Client: The target is the protein component of ribonuclease P from Actinomycetota: MSLIGRLHYRRDFDNLRINGKKVKRGFLSVAFNPGDDFSDGVRVAFAIGRSVGGAVVRNRVKRRLREVFHQMINKQISIPSGDYLIRVFPGAENKSFTCLTQTLEKIVEDLRKDIGSRGY

The starting design is an 82-residue minibinder: DELEEYAAELMEIGVELADEQIDPDISDDDYDYDMAYLSSLLDMFVILNPEEFEEAIETGSLSVIAARVVAEVIADSKARRQ

The two are predicted to dock like this:
Amino acid sequence: MSLIGRLHYRRDFDNLRINGKKVKRGFLSVAFNPGDDFSDGVRVAFAIGRSVGGAVVRNRVKRRLREVFHQMINKQISIPSGDYLIRVFPGAENKSFTCLTQTLEKIVEDLRKDIGSRGY
Amino acid sequence: DELEEYAAELMEIGVELADEQIDPDISDDDYDYDMAYLSSLLDMFVILNPEEFEEAIETGSLSVIAARVVAEVIADSKARRQ
């Protein structure tokens, strides 16, 4: 059973921004860094764009996407270990849970294919 | 349950304070990363400092916690753009 950690060191956000592999589909963009030699889990942070809404709306979107990600990890053992920053753009606040799930699943699938084809 | 509502309030206060203090000309990219960092620090504050969090609830001083974390993020944001 996989657990989702949290990023909190500024250095890890910097690494994601500068070196992260980025995949965008519609209202979501994900930056991903594989973990260290001794990392074996998933850590997630969310960047909810200011145009998505006020603090209440943005917190709701964050909560829903965290749950989507958690369910994907529990169902899809092949999700790459490492750090994820999920950037959220306007429109996300109006999407169904199914739509959020399908979009994020496609992004993770793109990440998996890219990692495998490059041989990292 | 009630603690979750106060944690949401802390987050809302922090986001609002940061929006007042962040450079209005900041790029969307810089904004998104700074706010993701802020959000993570506020979440971690509640997890790591439950007694201080509960005391702030009792004394009505969640804004003091929010202001401290926001000040750190804003200072970091400014330093990065020099």
């Amino acid at each position: 059973m996989s657990l989702i950690g949290r990023l909190h060191y500024r250095r890890d956000f910097d690494n994601l921004r500068i070196n992260g592999k980025k995949v965008k589909r519609g209202f979501l963009s994900v930056a991903f860094n594989p973990g260290d030699d001794f990392s074996d889990g998933v850590r997630v942070a969310f960047a909810i764009g200011r145009s998505v809404g006020g603090a209440v709306v943005r917190n709701r979107v964050k909560r829903r996407l965290r749950e989507v990600f958690h369910q994907m990890i529990n169902k899809q053992i092949s999700i790459p270990s490492g750090d994820y920053l999920i950037r959220v753009f306007p429109g996300a606040e109006n999407k169904s849970f199914t739509c959020l799930t399908q979009t994020l699943e496609k992004i993770v699938e793109d990440l998996r294919k890219d990692i495998g084809s490059r041989g990292y | 349950d009630e603690l979750e509502e106060y944690a949401a309030e802390l987050m809302e206060i922090g986001v609002e304070l940061a929006d007042e203090q962040i450079d209005p000309d900041i790029s969307d990219d810089d904004y998104d990363y700074d706010m993701a960092y802020l959000s993570s620090l506020l979440d971690m504050f509640v997890i790591l400092n439950p007694e201080e969090f509960e005391e702030a609830i009792e004394t009505g001083s969640l804004s003091v916690i929010a202001a401290r974390v926001v000040a750190e993020v804003i200072a970091d944001s400014k330093a990065r753009r020099q």

What is the site like?

Consultant: It is rich in positive charge, with target Arg6, Arg10, Arg17, Arg50, Arg58, Lys62, Arg63 and Arg87 around nonpolar patches at Phe13, Ala47 and Ala55. The binder's second helix supplies most contacts. All structures and binding outcomes here are computed predictions, not measurements.

Client: Binder Glu12 rests on target Ala55 and Val56, and Ile26 grazes target Arg50. How does p.Glu12Ser + p.Ile26Leu look for binding?

Consultant: Unremarkable, with predicted binding about unchanged. Ser12 hydrogen-bonds to target Asn59 and Leu26's backbone to Arg50, perhaps offsetting the lost packing. The starting design remains the current lead.

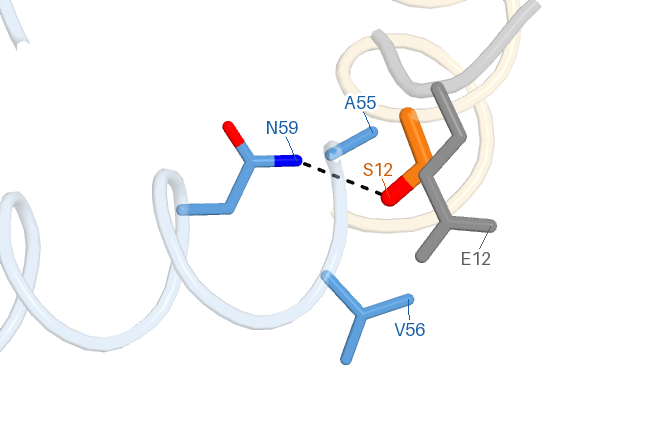
Binder p.Glu12Ser near target Ala55, Val56 and Asn59, with the old side chain gray, the new one orange and target residues blue. Throughout, dashed lines are the polar contacts of just the one model drawn; only those that persist from model to model count as bonds in the text.

Client: Binder Asp29 pairs with target Arg17 and Arg87, Tyr33 lies against Arg17 and Leu85, Asp76 pairs with Arg10, and Leu48 has no stable partner. How does p.Asp29Glu + p.Tyr33Thr + p.Leu48Asp + p.Asp76Glu affect the bound state?

Consultant: The model destabilises it. Thr33 meets target Phe13 and hydrogen-bonds to Arg17 but leaves Leu85. Neither Glu29 nor Glu76 keeps a salt bridge, which may contribute.

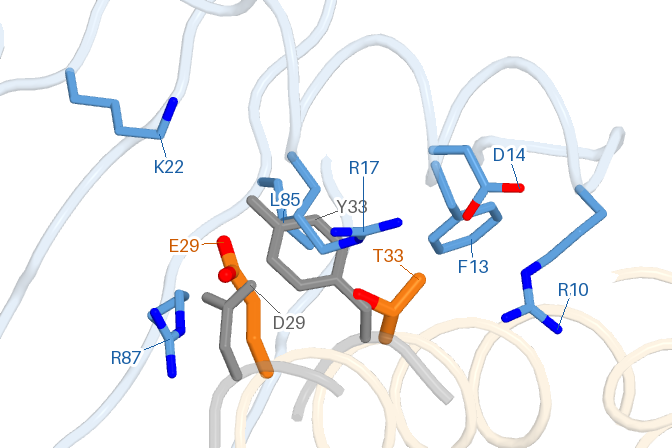
Binder p.Tyr33Thr and p.Asp29Glu near target Phe13, Arg17, Leu85 and Arg87.

Client: Binder Asp32 sits against target Ala47 and forms a salt bridge with Arg87, while Glu12 covers Ala55 and Val56. Is binding diminished with p.Glu12Gly + p.Asp32Asn?

Consultant: Yes, it is predicted to be. Both new residues only brush the target. Glycine has no side chain to pack and asparagine no charge to pair, so either could be responsible.

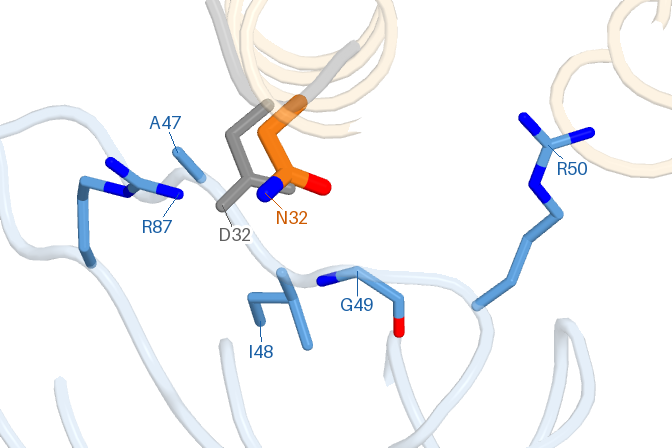
Binder p.Asp32Asn near target Ala47, Gly49 and Arg87.

Client: Binder Asp34 pairs with target Arg10, and Ala36 nestles against Phe13 and Ala47. Is p.Asp34Gln + p.Ala36Leu worth pursuing?

Consultant: No, predicted binding is far worse, with no reliable placement on the target. Leucine may be too large for alanine's space, though a charge is also removed.

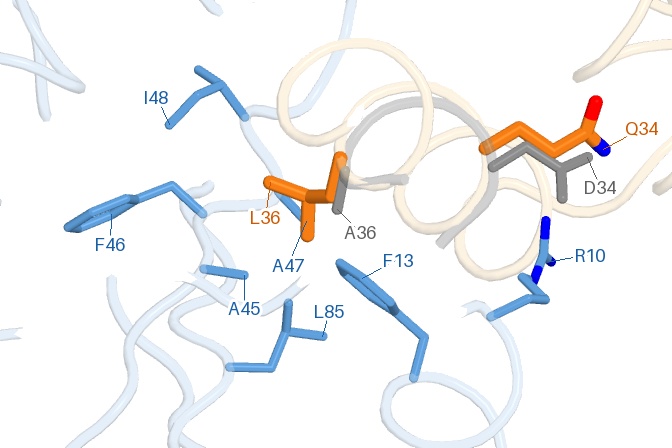
Binder p.Ala36Leu and p.Asp34Gln, laid onto the earlier pose, near target Arg10, Phe13 and Ala47.

Client: Binder Arg80 lies against target Arg10 and pairs with Asp14, while Asp32 contacts Ala47 and Arg87. Is p.Asp32Asn + p.Arg80Lys favourable?

Consultant: No, the prediction is unfavourable. Lys80 keeps the Asp14 bridge but leaves Arg10, and Asn32 again makes only glancing contact. Two weaker mutants sharing Asn32 cast suspicion on it without isolating it.

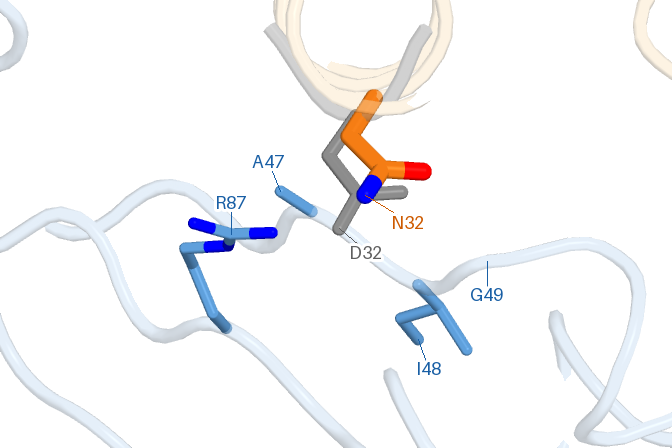
Binder p.Asp32Asn beside target Ala47, Ile48, Gly49 and Arg87.

Client: How does p.Glu12Arg + p.Ala36Pro look, given binder Glu12's contact with target Ala55 and Val56, and Ala36's with Phe13 and Ala47?

Consultant: Very poor: predicted binding deteriorates sharply, and no dependable complex emerges. Proline probably disrupts the main binding helix, and arginine brings positive charge to a positive surface.

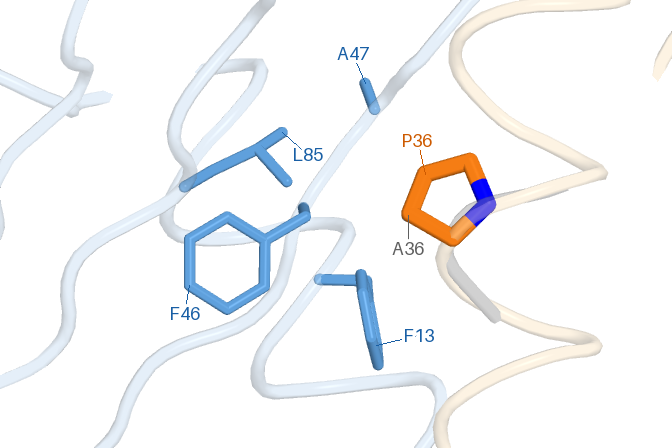
Binder p.Ala36Pro near target Phe13, Ala47 and Leu85.

Client: Binder Tyr33 touches target Arg17 and Leu85, and Glu12 touches Ala55 and Val56. What does p.Glu12Trp + p.Tyr33Phe do to the bound state?

Consultant: It is destabilised in the model. Trp12 keeps both partners, while Phe33 trades target Leu85 for Phe13 and binder Asp32 loses its packing. Tyrosine may seat this stretch better, though Trp12 could also contribute.

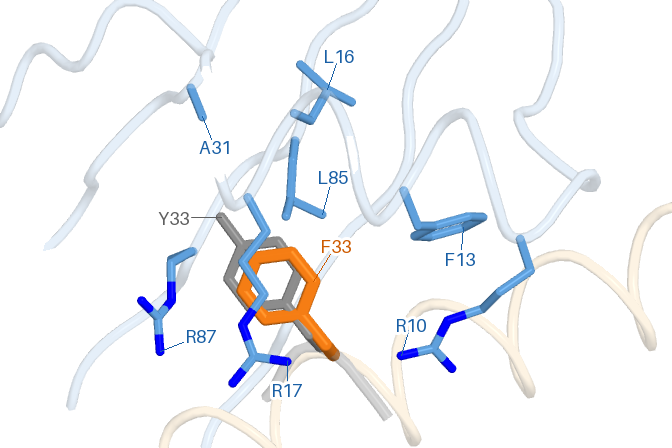
Binder p.Tyr33Phe near target Phe13, Arg17, Leu85 and Arg87.

Client: Binder Asp29 and Asp30 pair with target Arg17, Asp29 also with Arg87. Tyr31 contacts Arg50 and Arg58, and Ala36 contacts Phe13 and Ala47. Does p.Asp29Ser + p.Asp30Phe + p.Tyr31Val + p.Ala36Leu diminish binding?

Consultant: Yes, greatly, by prediction, and the binder's position is uncertain. Losing two acids and a tyrosine while crowding position 36 offers several plausible causes.

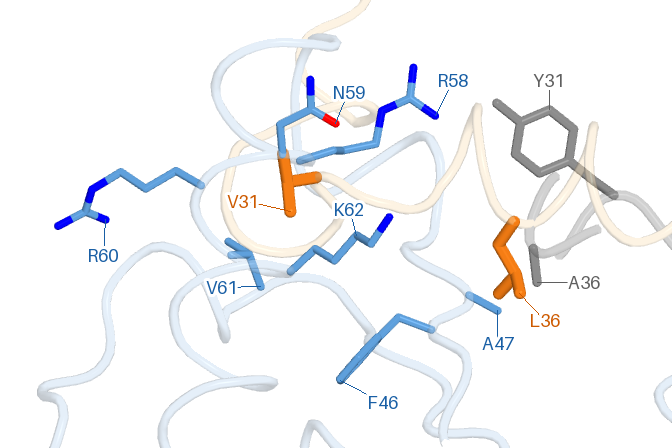
Binder p.Ala36Leu and p.Tyr31Val, laid onto the earlier pose, near target Ala47, Arg58 and Lys62.

Client: Binder Ala8 skims target Asn59, and Asp29 bridges Arg17 and Arg87. Is p.Ala8Arg + p.Asp29Glu worth pursuing?

Consultant: Yes, it is predicted to bind better and becomes the current lead. Glu29 lies along both target arginines and pairs with Arg17, while Arg8 rests on target Arg63 despite their like charges. Longer side chains may add useful packing. Glu29 also appears in an earlier, weaker mutant, so it guarantees nothing.

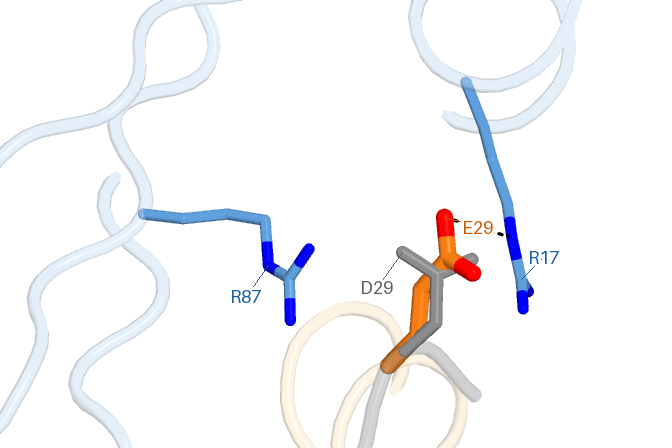
Binder p.Asp29Glu with target Arg17 and Arg87.

Client: Binder Asp19 pairs with target Arg58 and Asp30 with Arg17. Glu12 now only grazes Ala55, Val56 and Asn59, as Ser39 does Lys62. Is p.Glu12Lys + p.Asp19Glu + p.Asp30Glu + p.Ser39Ala favourable?

Consultant: No, it is strongly unfavourable in the prediction, with no convincing binding arrangement. Lys12 may be repelled, or the longer acids may fit poorly.

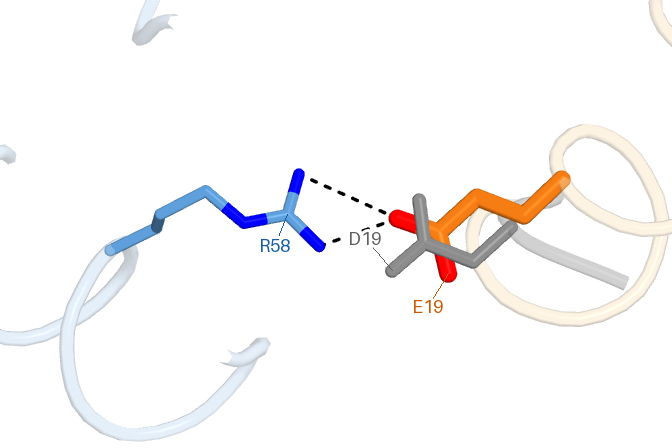
Binder p.Asp19Glu with target Arg58.

Client: Binder Arg8 lies against target Arg63, Met11 brushes Asn59 and Lys62, Val15 touches Ala55, and Asp32 contacts Ala47 and Arg87. How does p.Arg8Asp + p.Met11Ile + p.Val15Leu + p.Asp32Glu look?

Consultant: Very promising: predicted binding improves greatly, making this the current lead. Asp8 pairs with target Arg63 and hydrogen-bonds to Asn59, Ile11 settles on Asn59, and Leu15 covers Ala55. Glu32 keeps its partners and reaches Gly49. Repulsion turning into attraction, plus closer packing, probably helps, but the credit is shared.

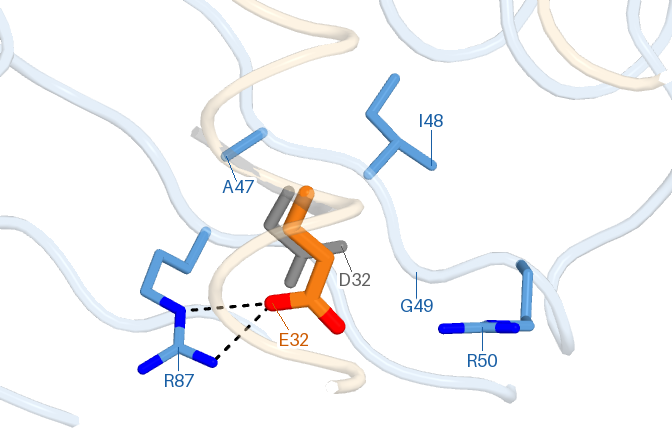
Binder p.Asp32Glu near target Ala47, Gly49 and Arg87.

Client: With binder Leu15 on target Ala55 and Glu29 paired with Arg17, how does p.Leu15Gln + p.Glu29Ile affect the bound state?

Consultant: The model destabilises it greatly. Gln15 still touches Ala55 but puts a polar group on a nonpolar spot. Ile29 lies against Arg17 and Arg87 but cannot form a salt bridge. Both changes could be costly.

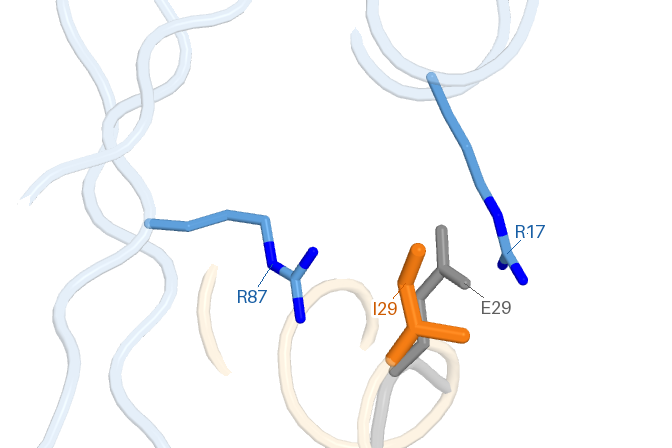
Binder p.Glu29Ile with target Arg17 and Arg87.

Client: Binder Glu16 touches target Ala55. The backbones of Ile26 and Ser27 hydrogen-bond to target Arg50, which Asp28 pairs with. Is binding diminished with p.Glu16Gln + p.Ile26Leu + p.Ser27Arg + p.Asp28Leu?

Consultant: Yes, according to the prediction. All those links to Arg50 disappear, Arg27 approaches the like charge of target Arg17, and Gln16 only skims Ala55. Releasing Arg50 is a likely cost.

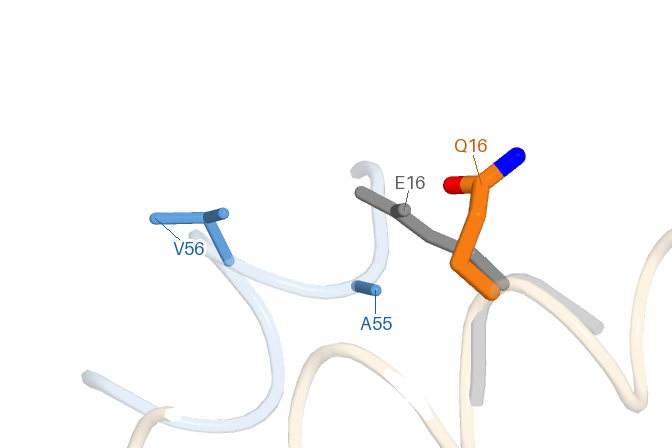
Binder p.Glu16Gln near target Ala55 and Val56.

Client: Binder Leu15 contacts target Ala55, Glu29 contacts Arg17, and Ser40 contacts Phe13, while Glu58 has no stable partner. Is p.Leu15Val + p.Glu29Asp + p.Ser40Thr + p.Glu58Lys worth pursuing?

Consultant: No, it is expected to bind far worse, although Thr40 adds contacts with target Arg6, Leu7 and His8. Asp29 switches to Arg87, and binder Glu12 loses target Asn59. Val15 still touches Ala55, but its smaller size may let the first helix shift.

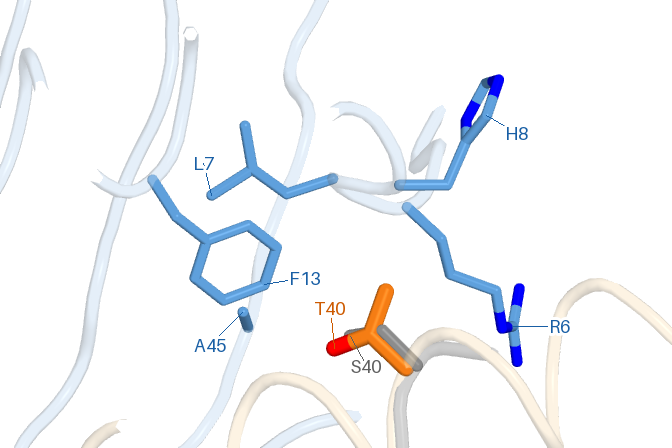
Binder p.Ser40Thr near target Arg6, Leu7, His8 and Phe13.

Client: Binder Asp28 pairs with target Arg50. Glu32 pairs with Arg87 and lies on Ala47 and Gly49. Is p.Asp28Glu + p.Glu32Arg favourable?

Consultant: It is about neutral in the prediction, so the current lead stays. Glu28 keeps its bridge, and Arg32 stretches across target Ala47, Ile48, Gly49 and Arg87. That packing may offset the repulsion, suggesting that position 32 need not be acidic.

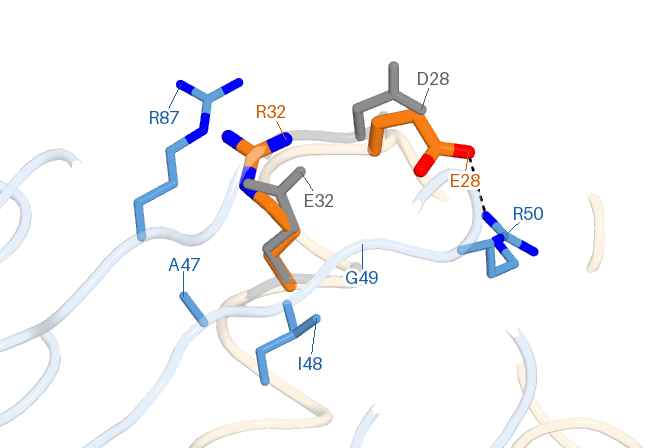
Binder p.Glu32Arg and p.Asp28Glu near target Ala47, Arg50 and Arg87.

Client: Binder Leu15 covers target Ala55, Ser27's backbone bonds to Arg50, Leu41 grazes His8, and Arg80 contacts Arg10 and Asp14. How does p.Leu15His + p.Ser27Asp + p.Leu41Arg + p.Arg80Trp look?

Consultant: Very poor; predicted binding falls sharply. Trp80 loses both partners, Asp27 loses the hydrogen bond, and Arg41 still only grazes His8. His15 stays on Ala55 but is more polar. These costs may add up.

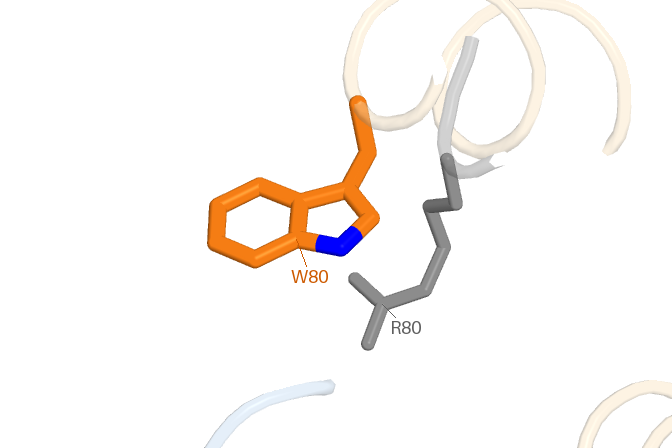
Binder p.Arg80Trp, with the old binder laid onto the new pose and no target residue close enough to draw.

Client: Binder Glu32 contacts target Ala47, Gly49 and Arg87, Tyr33 contacts Arg17 and Leu85, Ala36 contacts Phe13 and Ala47, and Leu41 skims His8. What does p.Glu32Lys + p.Tyr33Asp + p.Ala36Val + p.Leu41Ser do to the bound state?

Consultant: It is greatly destabilised in the model, with no trustworthy placement. Since arginine is tolerated at 32, I suspect crowding by Val36 or the loss of the tyrosine ring more than the lysine.

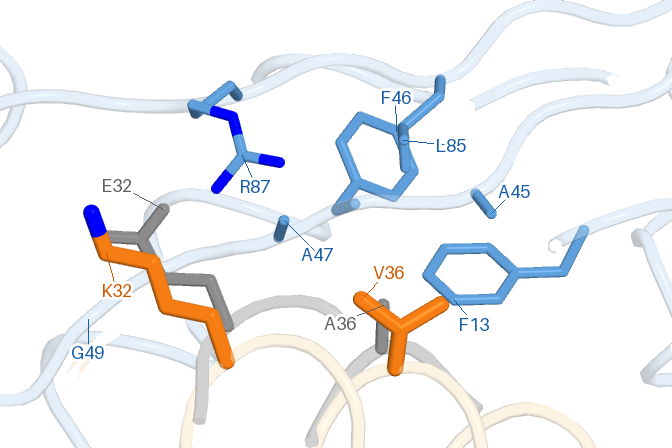
Binder p.Ala36Val and p.Glu32Lys near target Phe13, Ala47 and Arg87.

Client: Which design is best overall?

Consultant: The current lead, p.Ala8Asp + p.Met11Ile + p.Val15Leu + p.Asp29Glu + p.Asp32Glu relative to the start. It is predicted to bind far better, with a confidently modelled interface: DELEEYADELIEIGLELADEQIDPDISDEDYEYDMAYLSSLLDMFVILNPEEFEEAIETGSLSVIAARVVAEVIADSKARRQ

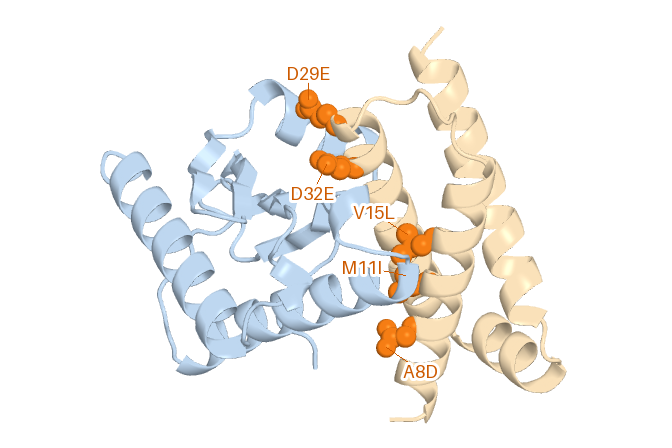
The final complex, target pale blue and binder pale orange, with side chains that differ from the start as orange spheres.

Client: What does this target want from a binder?

Consultant: The predictions favour acids facing its positive residues: binder Asp8 for target Arg63, Asp19 for Arg58, an acid at 28 for Arg50, Glu29 and Asp30 for Arg17, Asp34 and Asp76 for Arg10, and Asp43 for Arg6 and Lys62.

For packing, they favour binder Ile11 on target Asn59, Leu15 on Ala55, tyrosines at 31, 33 and 37, a small Ala36 against Phe13 and Ala47, and a long side chain at 32.

They disfavour bulk or proline at binder position 36, polar residues at 15, asparagine at 32, and losing the hold on target Arg50 or binder Arg80's contacts. Every mutant combines edits, so these preferences for individual positions remain inferences.